Recognition of a TusA family sulfurtransferase by an antibody Fv

A single tryptophan occurs in the sequence of this target, a sulfurtransferase TusA family protein, and it lies in a helix at the site the antibody faces. Near it in sequence are a glutamate, an aspartate and an arginine. A second helical stretch, just after a loop proline, presents small and branched hydrophobic side chains followed by lysines.

The target sequence is: MIDDTLDCTGLMCPMPIVKLAKKMKEMESGKVLELVADDVGSKEDVPAWCNRTGNELVDQKEEGGKFIYYVKKK

The binder is an antibody Fv whose heavy and light chains start as: VH: QVQLQESGPGLVKPSETLSLTCAVSGHSISSGGDWGWIRQPPGRGLEWIGSIDHRRITNTNPSLKSRATISVDTSKNQFSLKLNSVTAADTAVYYCARMSNRGFGIDYWGQGTLVTVSS VL: DIQLTQSPSFLSASVGDRVTIICRASQGINVKLAWYQQKPGKAPKLLIYAAILEESGVPSRFSGSGSGTEFTLTISSLQPEDFATYYCQQDYNGIWTFGQGTKVEIK

In silico complex, binder last:
């Protein structure tokens, strides 16, 4: 159940987190964002940002050279 | 909740070694992150001293590299600063902190401890 | 070393004023810049990270902008509790530096 998608391919650290944070401000509590990135730094950054802000990293996967994160707004 | 607390002597004699420890609670140093030290002479600005990560990789302010040693004890969840050959110029409030070299800033600071270098 | 230079070093303003503090880096640092507020006798408090992101619990009147070499902290409507010293800080290459600080006084 994905409520929106944010494509951060082609962006380097910390830009995926910048876009994630701005998008989360628009989302209602409980909604799930699919974040797509291709910078390997996102593998450390996204979990860390979620932990820091209290948003939930519900799932993640790697597919076709991309890293995909499912982030639920607190 | 992450908390950091500095400890160590508040008075150090010139030419001796300043030694401080930061106890970390609410988070494991082994889980990652950069941990380090910042100082502020009375009435002056902030100066980064250095940082260490859980793999014991350090970065140190080049102006202090010959005198500063930062270490970590993951079993005690603590990290430490030793600054050799101190002078009055090393008198400052010393803060320990959780840092990030990824643009996330310093989100947790200790309360700070004043260390005075005086005979 | 990447030098950060803040402008102005001192600022006097009235409650309700829009206040702007500039931080200039000696080389490009992308968006790896943070802003801190420090009140006397207290540890600094993070306001802005990644140049533009507000830390949790920071009043909405604080905002950051910029990238590369020029960055701005804006207080949209200065409040009495905003009397403090403000620092920028960069961590671009693992060697951390702070600006010299901007002291904001209420007129």
């Amino acid at each position: 159940m994905i409520d929106d998608t944010l494509d951060c391919t082609g962006l380097m650290c910390p830009m995926p987190i910048v876009k994630l944070a701005k998008k989360m401000k628009e989302m209602e509590s409980g909604k799930v964002l699919e974040l797509v990135a291709d910078d390997v730094g996102s593998k450390e950054d996204v979990p860390a940002w979620c932990n820091r802000t209290g948003n939930e990293l519900v799932d993640q996967k790697e597919e076709g050279g991309k890293f995909i994160y499912y982030v639920k707004k607190k | 909740q992450v908390q950091l607390q500095e400890s160590g002597p508040g008075l150090v004699k010139p030419s001796e070694t300043l030694s401080l420890t930061c106890a970390v609670s609410g988070h494991s140093i082994s889980s990652g992150g950069d941990w380090g030290w910042i100082r502020q002479p009375p009435g002056r600005g902030l100066e980064w001293i250095g940082s260490i990560d859980h793999r014991r990789i350090t970065n140190t302010n080049p102006s202090l590299k010959s005198r500063a040693t930062i270490s970590v004890d993951t079993s005690k969840n603590q990290f430490s600063l030793k600054l050799n050959s101190v002078t009055a110029a090393d008198t400052a409030v010393y803060y320990c902190a959780r840092m990030s070299n990824r643009g996330f800033g310093i989100d947790y600071w200790g309360q700070g401890t004043l260390v005075t270098v005086s005979s | 070393d990447i030098q950060l230079t803040q402008s102005p070093s001192f600022l006097s303003a009235s409650v309700g004023d829009r206040v702007t503090i500039i931080c200039r880096a000696s080389q490009g640092i992308n968006v790896k810049l943070a802003w801190y507020q420090q009140k006397p006798g207290k540890a600094p408090k993070l306001l802005i990270y990644a140049a533009i992101l507000e830390e949790s619990g920071v009043p909405s009147r604080f905002s950051g902008s910029g990238s590369g070499t020029e960055f701005t902290l804006t207080i949209s409507s200065l409040q009495p509790e905003d009397f403090a010293t403000y620092y920028c800080q960069q961590d671009y290459n693992g060697i951390w530096t702070f600006g010299q600080g901007t002291k904001v006084e209420i007129k």

Residues are numbered sequentially along each chain, not by an antibody convention, and binder residues are marked heavy or light. All structures and outcomes here are computed, so better or worse binding describes the quality of a predicted interface that no experiment has tested.

In the starting model, heavy CDR-H3 meets the target around Glu44, Asp45 and Arg52. Light CDR-L1 lies over target Pro14 and Met15, light CDR-L2 follows the target helix from Val18 to Lys25, and the light framework reaches the tryptophan, target Trp49. Each step makes one mutation in the working design, the best design so far, and is judged against it.

Step 1. Mutating light Lys32 to Tyr, in CDR-L1, gives a far poorer predicted binder. The lysine rests against target Pro14, whereas with tyrosine the complex cannot be modelled reliably, leaving no new contacts to inspect. Aromatic rings often stack well on proline, but this position may need a slender, flexible side chain or its positive charge. Lysine stays.

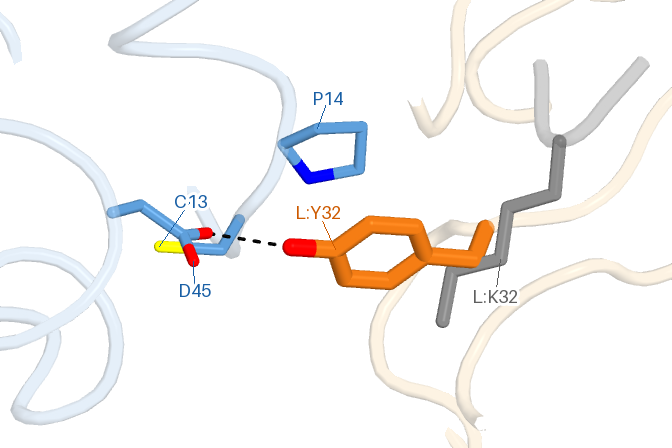
Light Lys32 to Tyr beside target Cys13, Pro14 and Asp45, with the old side chain in gray, the new one in orange and the target's residues in blue. These views use one predicted model apiece and draw its polar contacts as dashes; the text counts only contacts that most of the models share.

Step 2. Light Leu53 to Phe, in CDR-L2, makes predicted affinity fall steeply. Leucine lies against target Val18 and Ala21, neighbors on one face of a helix, and the phenylalanine variant has no dependable placement on the target. Both side chains are hydrophobic, so the likely difficulty is fitting a larger, rigid ring against this surface. The mutation is dropped.

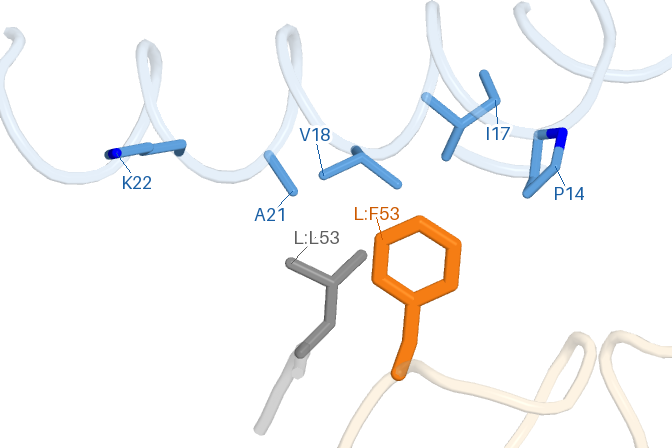
Light Leu53 to Phe, with target Pro14, Ile17, Val18, Ala21 and Lys22.

Step 3. With light Leu53 to Ile, predicted binding is about the same. Isoleucine preserves the contacts with target Val18 and Ala21 and also reaches Ile17. The patch appears to accept either branching pattern in an aliphatic side chain of this size, although the added contact brings no clear benefit. The working design keeps leucine.

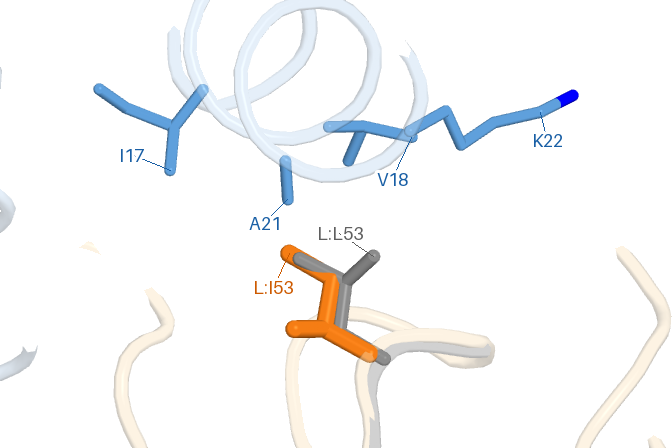
Light Leu53 to Ile, with target Ile17, Val18, Ala21 and Lys22.

Step 4. The variant carrying light Leu53 to Ser is predicted to bind far worse. In place of leucine's fit against target Val18 and Ala21, there is no trustworthy arrangement of the complex. A small, polar serine probably leaves that nonpolar surface uncovered. Read together, the substitutions here suggest that both size and hydrophobic character matter, and leucine remains.

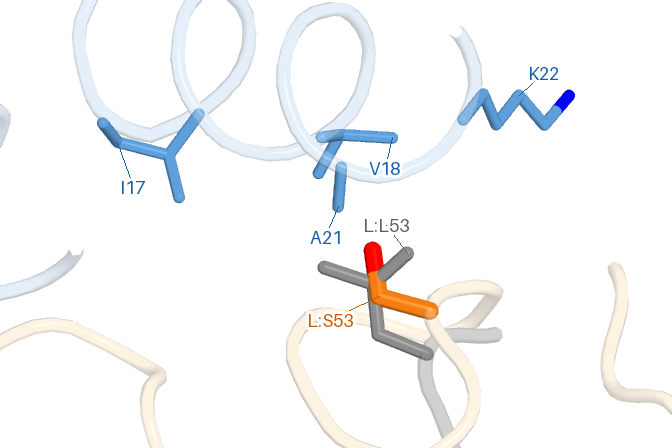
Light Leu53 to Ser, shown against target Ile17, Val18, Ala21 and Lys22.

Step 5. Heavy Asn101 to Pro, in CDR-H3, yields a better predicted binder. Neither residue makes a lasting contact with the target, but the loop's contacts shift: heavy Phe104 now touches target Pro14, while heavy Arg102 loses its close packing with target Asp45. Proline restricts the backbone and may favor a loop shape that suits the site, an inference the contacts alone cannot confirm. The mutation enters the working design.

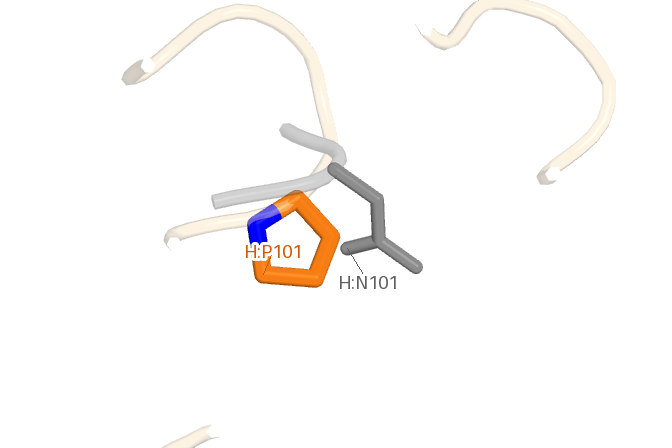
Heavy Asn101 to Pro, with no target residue near enough to be drawn.

Step 6. Changing heavy Asp34 to Glu, in CDR-H1, leaves predicted affinity essentially level. The mutation keeps the negative charge and lengthens the side chain by one methylene group. Neither acid engages the target consistently, so the extra reach seems to have nothing to act on. Aspartate is retained.

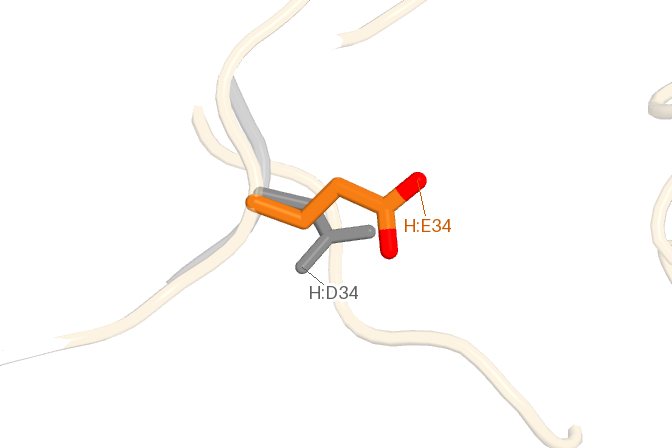
Heavy Asp34 to Glu, too far from the target for any of its residues to appear.

Step 7. On mutation of light Ile52 to Glu, in CDR-L2, predicted affinity rises. Isoleucine lies against target Val18 and Lys22. Glutamate keeps the valine contact and forms a salt bridge with the lysine. It plausibly suits this border between nonpolar and charged surface because its methylene groups can cover the one while its carboxylate pairs with the other. Light Glu52 is carried forward.

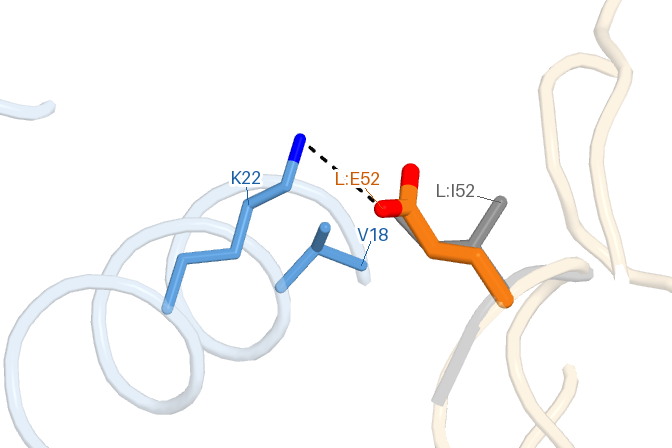
Light Ile52 to Glu, with target Val18 and Lys22.

Step 8. Heavy Asp107 to Pro, in CDR-H3, makes little difference to predicted binding. The aspartate forms a salt bridge with target Arg52 in the starting model, but in the current working design it simply rests against that arginine, and proline does likewise. A negative charge here therefore seems dispensable in this setting. With nothing gained, aspartate stays.

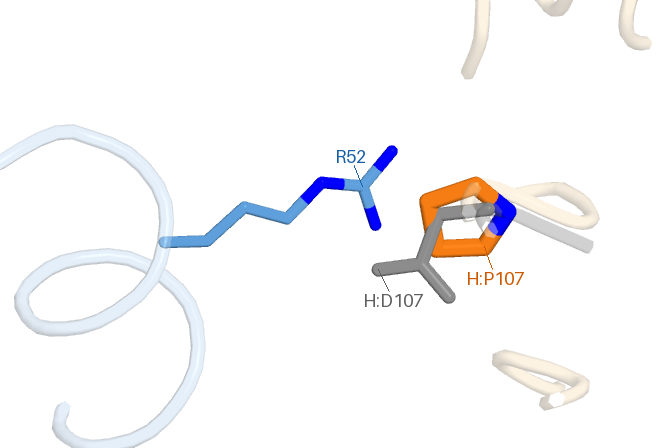
Heavy Asp107 to Pro, next to target Arg52.

Step 9. Heavy Phe104 to Leu, also in CDR-H3, produces a far better predicted binder. Like phenylalanine, leucine touches target Pro14, Ile17 and Asp45, and its backbone hydrogen bonds to target Arg52. The differences lie around it. Heavy Arg102 gains packing against target Cys13 and Gly41, and light Leu53 reaches target Ile17, while light Val31 parts from target Met15. The smaller side chain may let both chains settle more closely onto the site, which would explain how a residue can matter so much without changing partners. Leucine joins the working design.

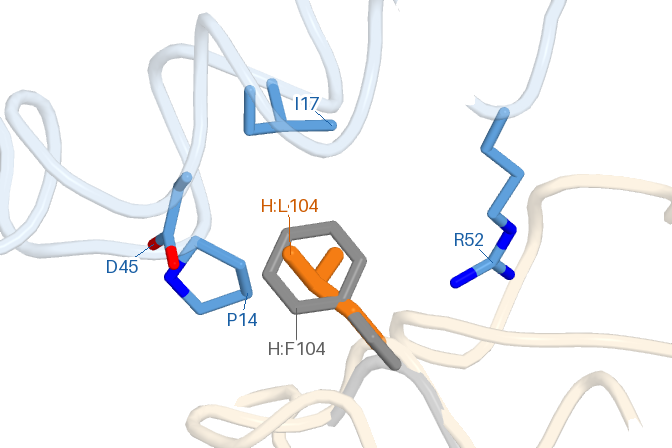
Heavy Phe104 to Leu, among target Pro14, Ile17, Asp45 and Arg52.

Step 10. After mutation of heavy Arg55 to His, in CDR-H2, the design is predicted to bind about as well as before. Arginine forms a salt bridge with target Glu44, whereas the shorter, largely neutral histidine has no stable partner on the target. The bridge apparently contributes little, perhaps because heavy Arg102 also pairs with that glutamate. Arginine is kept.

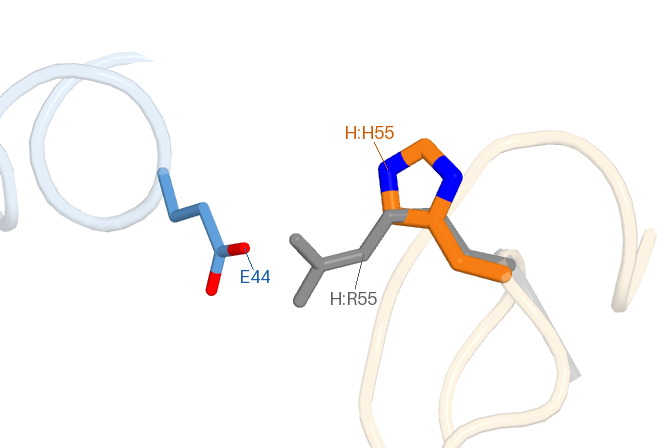
Heavy Arg55 to His, with target Glu44.

Step 11. Heavy Ser100 to Trp, in CDR-H3, leaves predicted affinity much as it is. Serine only grazes target Arg52. Tryptophan lies against both Ala48 and Arg52 of the target, and light Val31 regains target Met15. There is evidently room for a large ring, but the contacts do not explain why the broader interface brings no advantage. The mutation is not adopted.

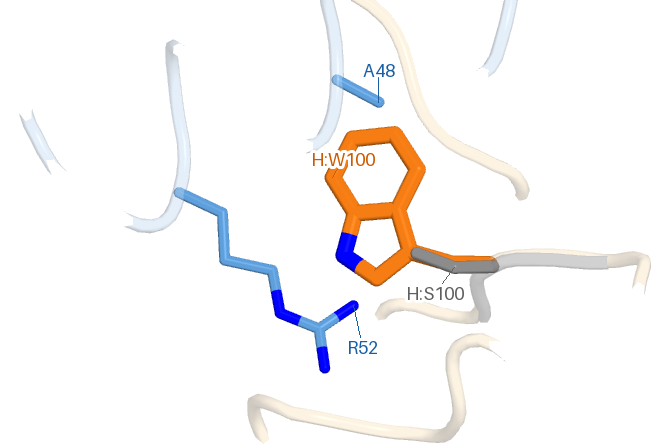
Heavy Ser100 to Trp, with target Ala48 and Arg52.

Step 12. With heavy Arg102 to Phe, in CDR-H3, predicted affinity falls sharply. Both side chains touch target Cys13, Gly41 and Asp45, but only arginine forms salt bridges with Glu44 and Asp45. Elsewhere, the bridge that heavy Asp107 again makes to target Arg52 in the working design is lost. A new hydrogen bond from heavy Arg98 to target Asn51 and a contact between heavy Pro101 and target Glu44 do not compensate. Since the packing partners survive, the likeliest cause is the loss of positive charge beside the target's adjacent acids. Arginine stays.

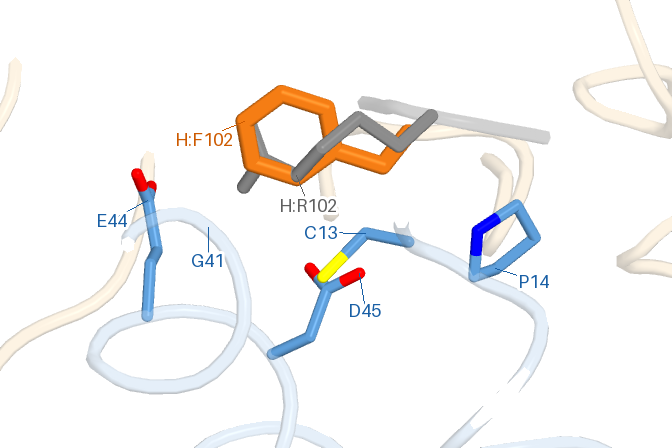
Heavy Arg102 to Phe, with target Cys13, Pro14, Gly41, Glu44 and Asp45.

Step 13. The framework mutation light Tyr49 to Lys gives a much poorer predicted binder. Tyrosine both leans on target Trp49 and hydrogen bonds to it, while the lysine variant finds no convincing position on the target. Lysine lacks the flat ring and the hydroxyl that probably make this pairing work, and its charge may also be unwelcome near target Arg52. The working design is unchanged.

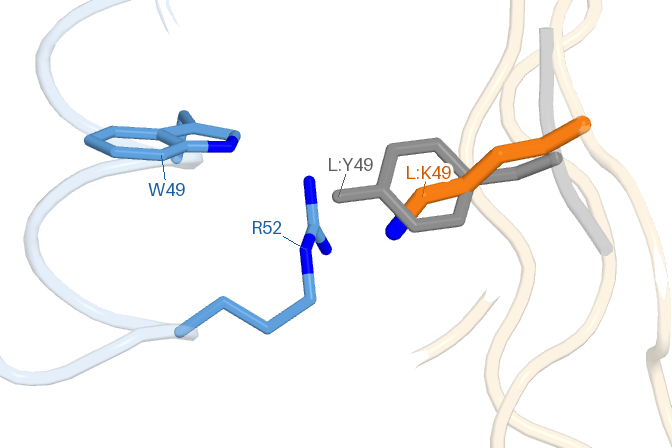
Light Tyr49 to Lys, with target Trp49 and Arg52.

Step 14. Mutating heavy Arg55 to Ser has no appreciable effect on predicted binding. The salt bridge to target Glu44 disappears, and serine puts no persistent contact in its place. The agreement with histidine strengthens the inference that this bridge is optional, as ion pairs can be when water solvates the separated charges about as well. Arginine remains.

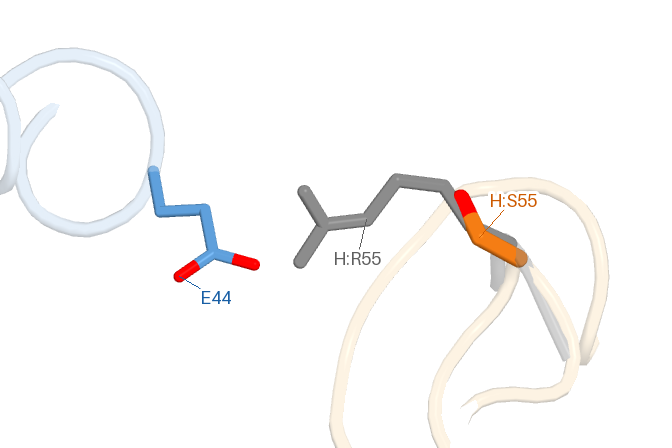
Heavy Arg55 to Ser, shown with target Glu44.

Step 15. Light Glu52 to Ile, a return to the starting residue, is predicted to bind about equally well. The contact with target Val18 persists and the salt bridge to target Lys22 is lost. This tempers the lesson of step 7. The working design has since acquired heavy Leu104, and the bridge may matter less in that setting, though the contacts do not show why. Glutamate is retained.

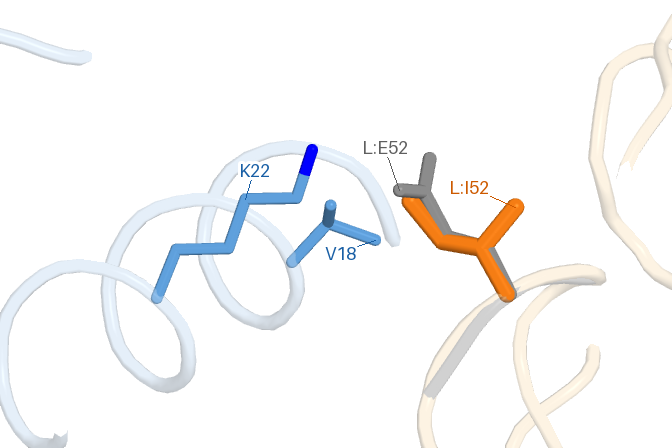
Light Glu52 to Ile, beside target Val18 and Lys22.

Step 16. Light Tyr49 to Val causes a large fall in predicted affinity. Valine loses both the packing and the hydrogen bond with target Trp49 and merely brushes target Arg52. Light Leu53 also comes away from target Ile17 and Val18. Since neither a long, charged side chain nor a short, hydrophobic one replaces it, tyrosine probably supplies a specific fit that also helps hold CDR-L2 against its helix. It stays in the working design.

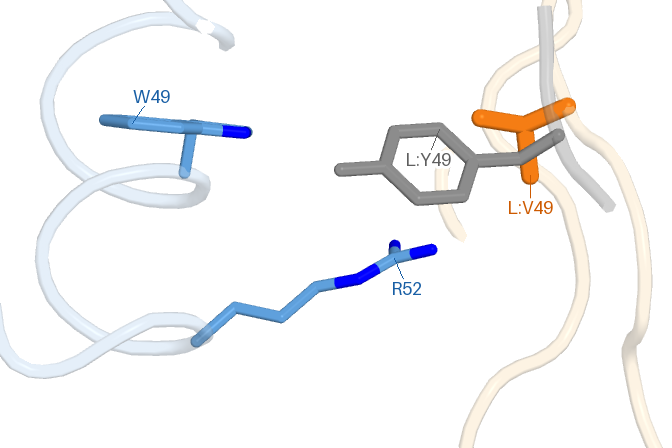
Light Tyr49 to Val, shown with target Trp49 and Arg52.

Step 17. With light Val31 to Ile, in CDR-L1, predicted affinity holds roughly steady. Valine touches target Pro14, and the slightly longer isoleucine extends to Met15 as well. That methionine contact is lost during the large gain of step 9 and restored without benefit in step 11, so it appears to count for little. Valine is kept.

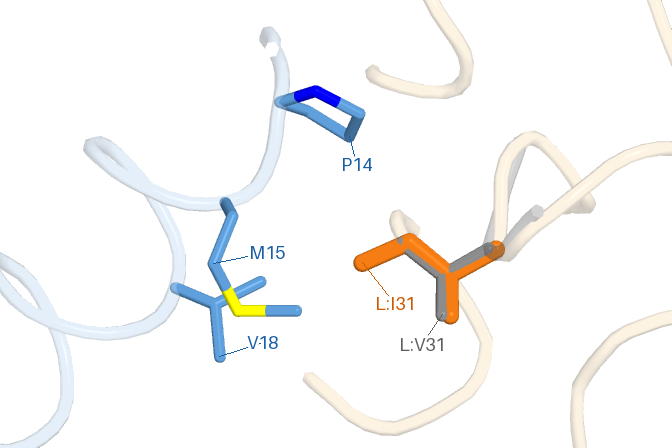
Light Val31 to Ile, with target Pro14, Met15 and Val18.

Step 18. Heavy His54 to Asn, in CDR-H2, gives a comparable predicted binder. Neither side chain stays in contact with the target, and exchanging one polar group for another outside the contact surface presumably disturbs little. Histidine remains.

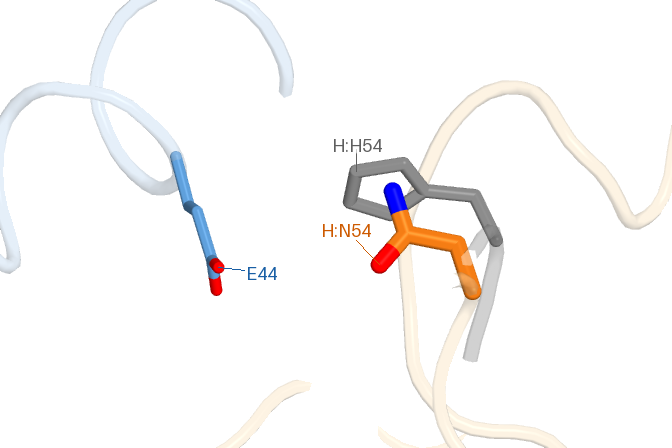
Heavy His54 to Asn, with target Glu44.

The best design overall is the one reached in step 9, carrying heavy Asn101 to Pro, heavy Phe104 to Leu and light Ile52 to Glu. It is predicted to bind far better than the starting Fv, and its interface is modelled with confidence.

Its sequences are: VH: QVQLQESGPGLVKPSETLSLTCAVSGHSISSGGDWGWIRQPPGRGLEWIGSIDHRRITNTNPSLKSRATISVDTSKNQFSLKLNSVTAADTAVYYCARMSPRGLGIDYWGQGTLVTVSS VL: DIQLTQSPSFLSASVGDRVTIICRASQGINVKLAWYQQKPGKAPKLLIYAAELEESGVPSRFSGSGSGTEFTLTISSLQPEDFATYYCQQDYNGIWTFGQGTKVEIK

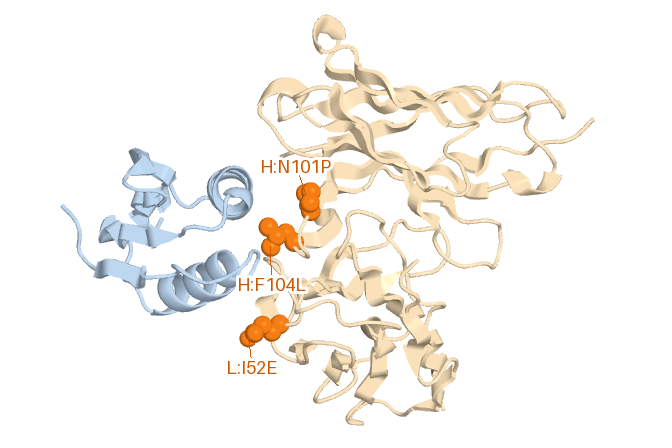
The whole final complex, with the target in pale blue, the binder in pale orange and the side chains that differ from the start as orange spheres.

Against this target, the predictions favor aliphatic side chains of moderate size over the hydrophobic surface formed by target Pro14, Ile17, Val18 and Ala21. Leucine is much preferred to phenylalanine at heavy position 104. Light position 53 accepts leucine or isoleucine, whereas a bulky ring or a small polar group is strongly disfavored. Proline is favored at heavy position 101, probably for its effect on the shape of CDR-H3.

Around that surface, the predictions favor particular pairings: arginine at heavy position 102 for target Glu44 and Asp45, tyrosine at light position 49 for target Trp49, and lysine rather than tyrosine at light position 32 beside target Pro14. Acidic CDR-L2 residues complement the target's basic side chains. Light Glu52 pairs with target Lys22, with a benefit that seems to depend on context, while light Glu54 and Glu55 pair with target Lys25 and Arg52, respectively, and remain untested by mutation.

Heavy positions 34, 54, 55, 100 and 107 and light position 31 tolerate the substitutions tried, and extra contact alone does not raise predicted affinity. The changes to avoid, on these predictions, are those that put aromatic bulk on the hydrophobic patch or leave it uncovered, remove the charge of heavy Arg102, or take the framework tyrosine away from the target's tryptophan.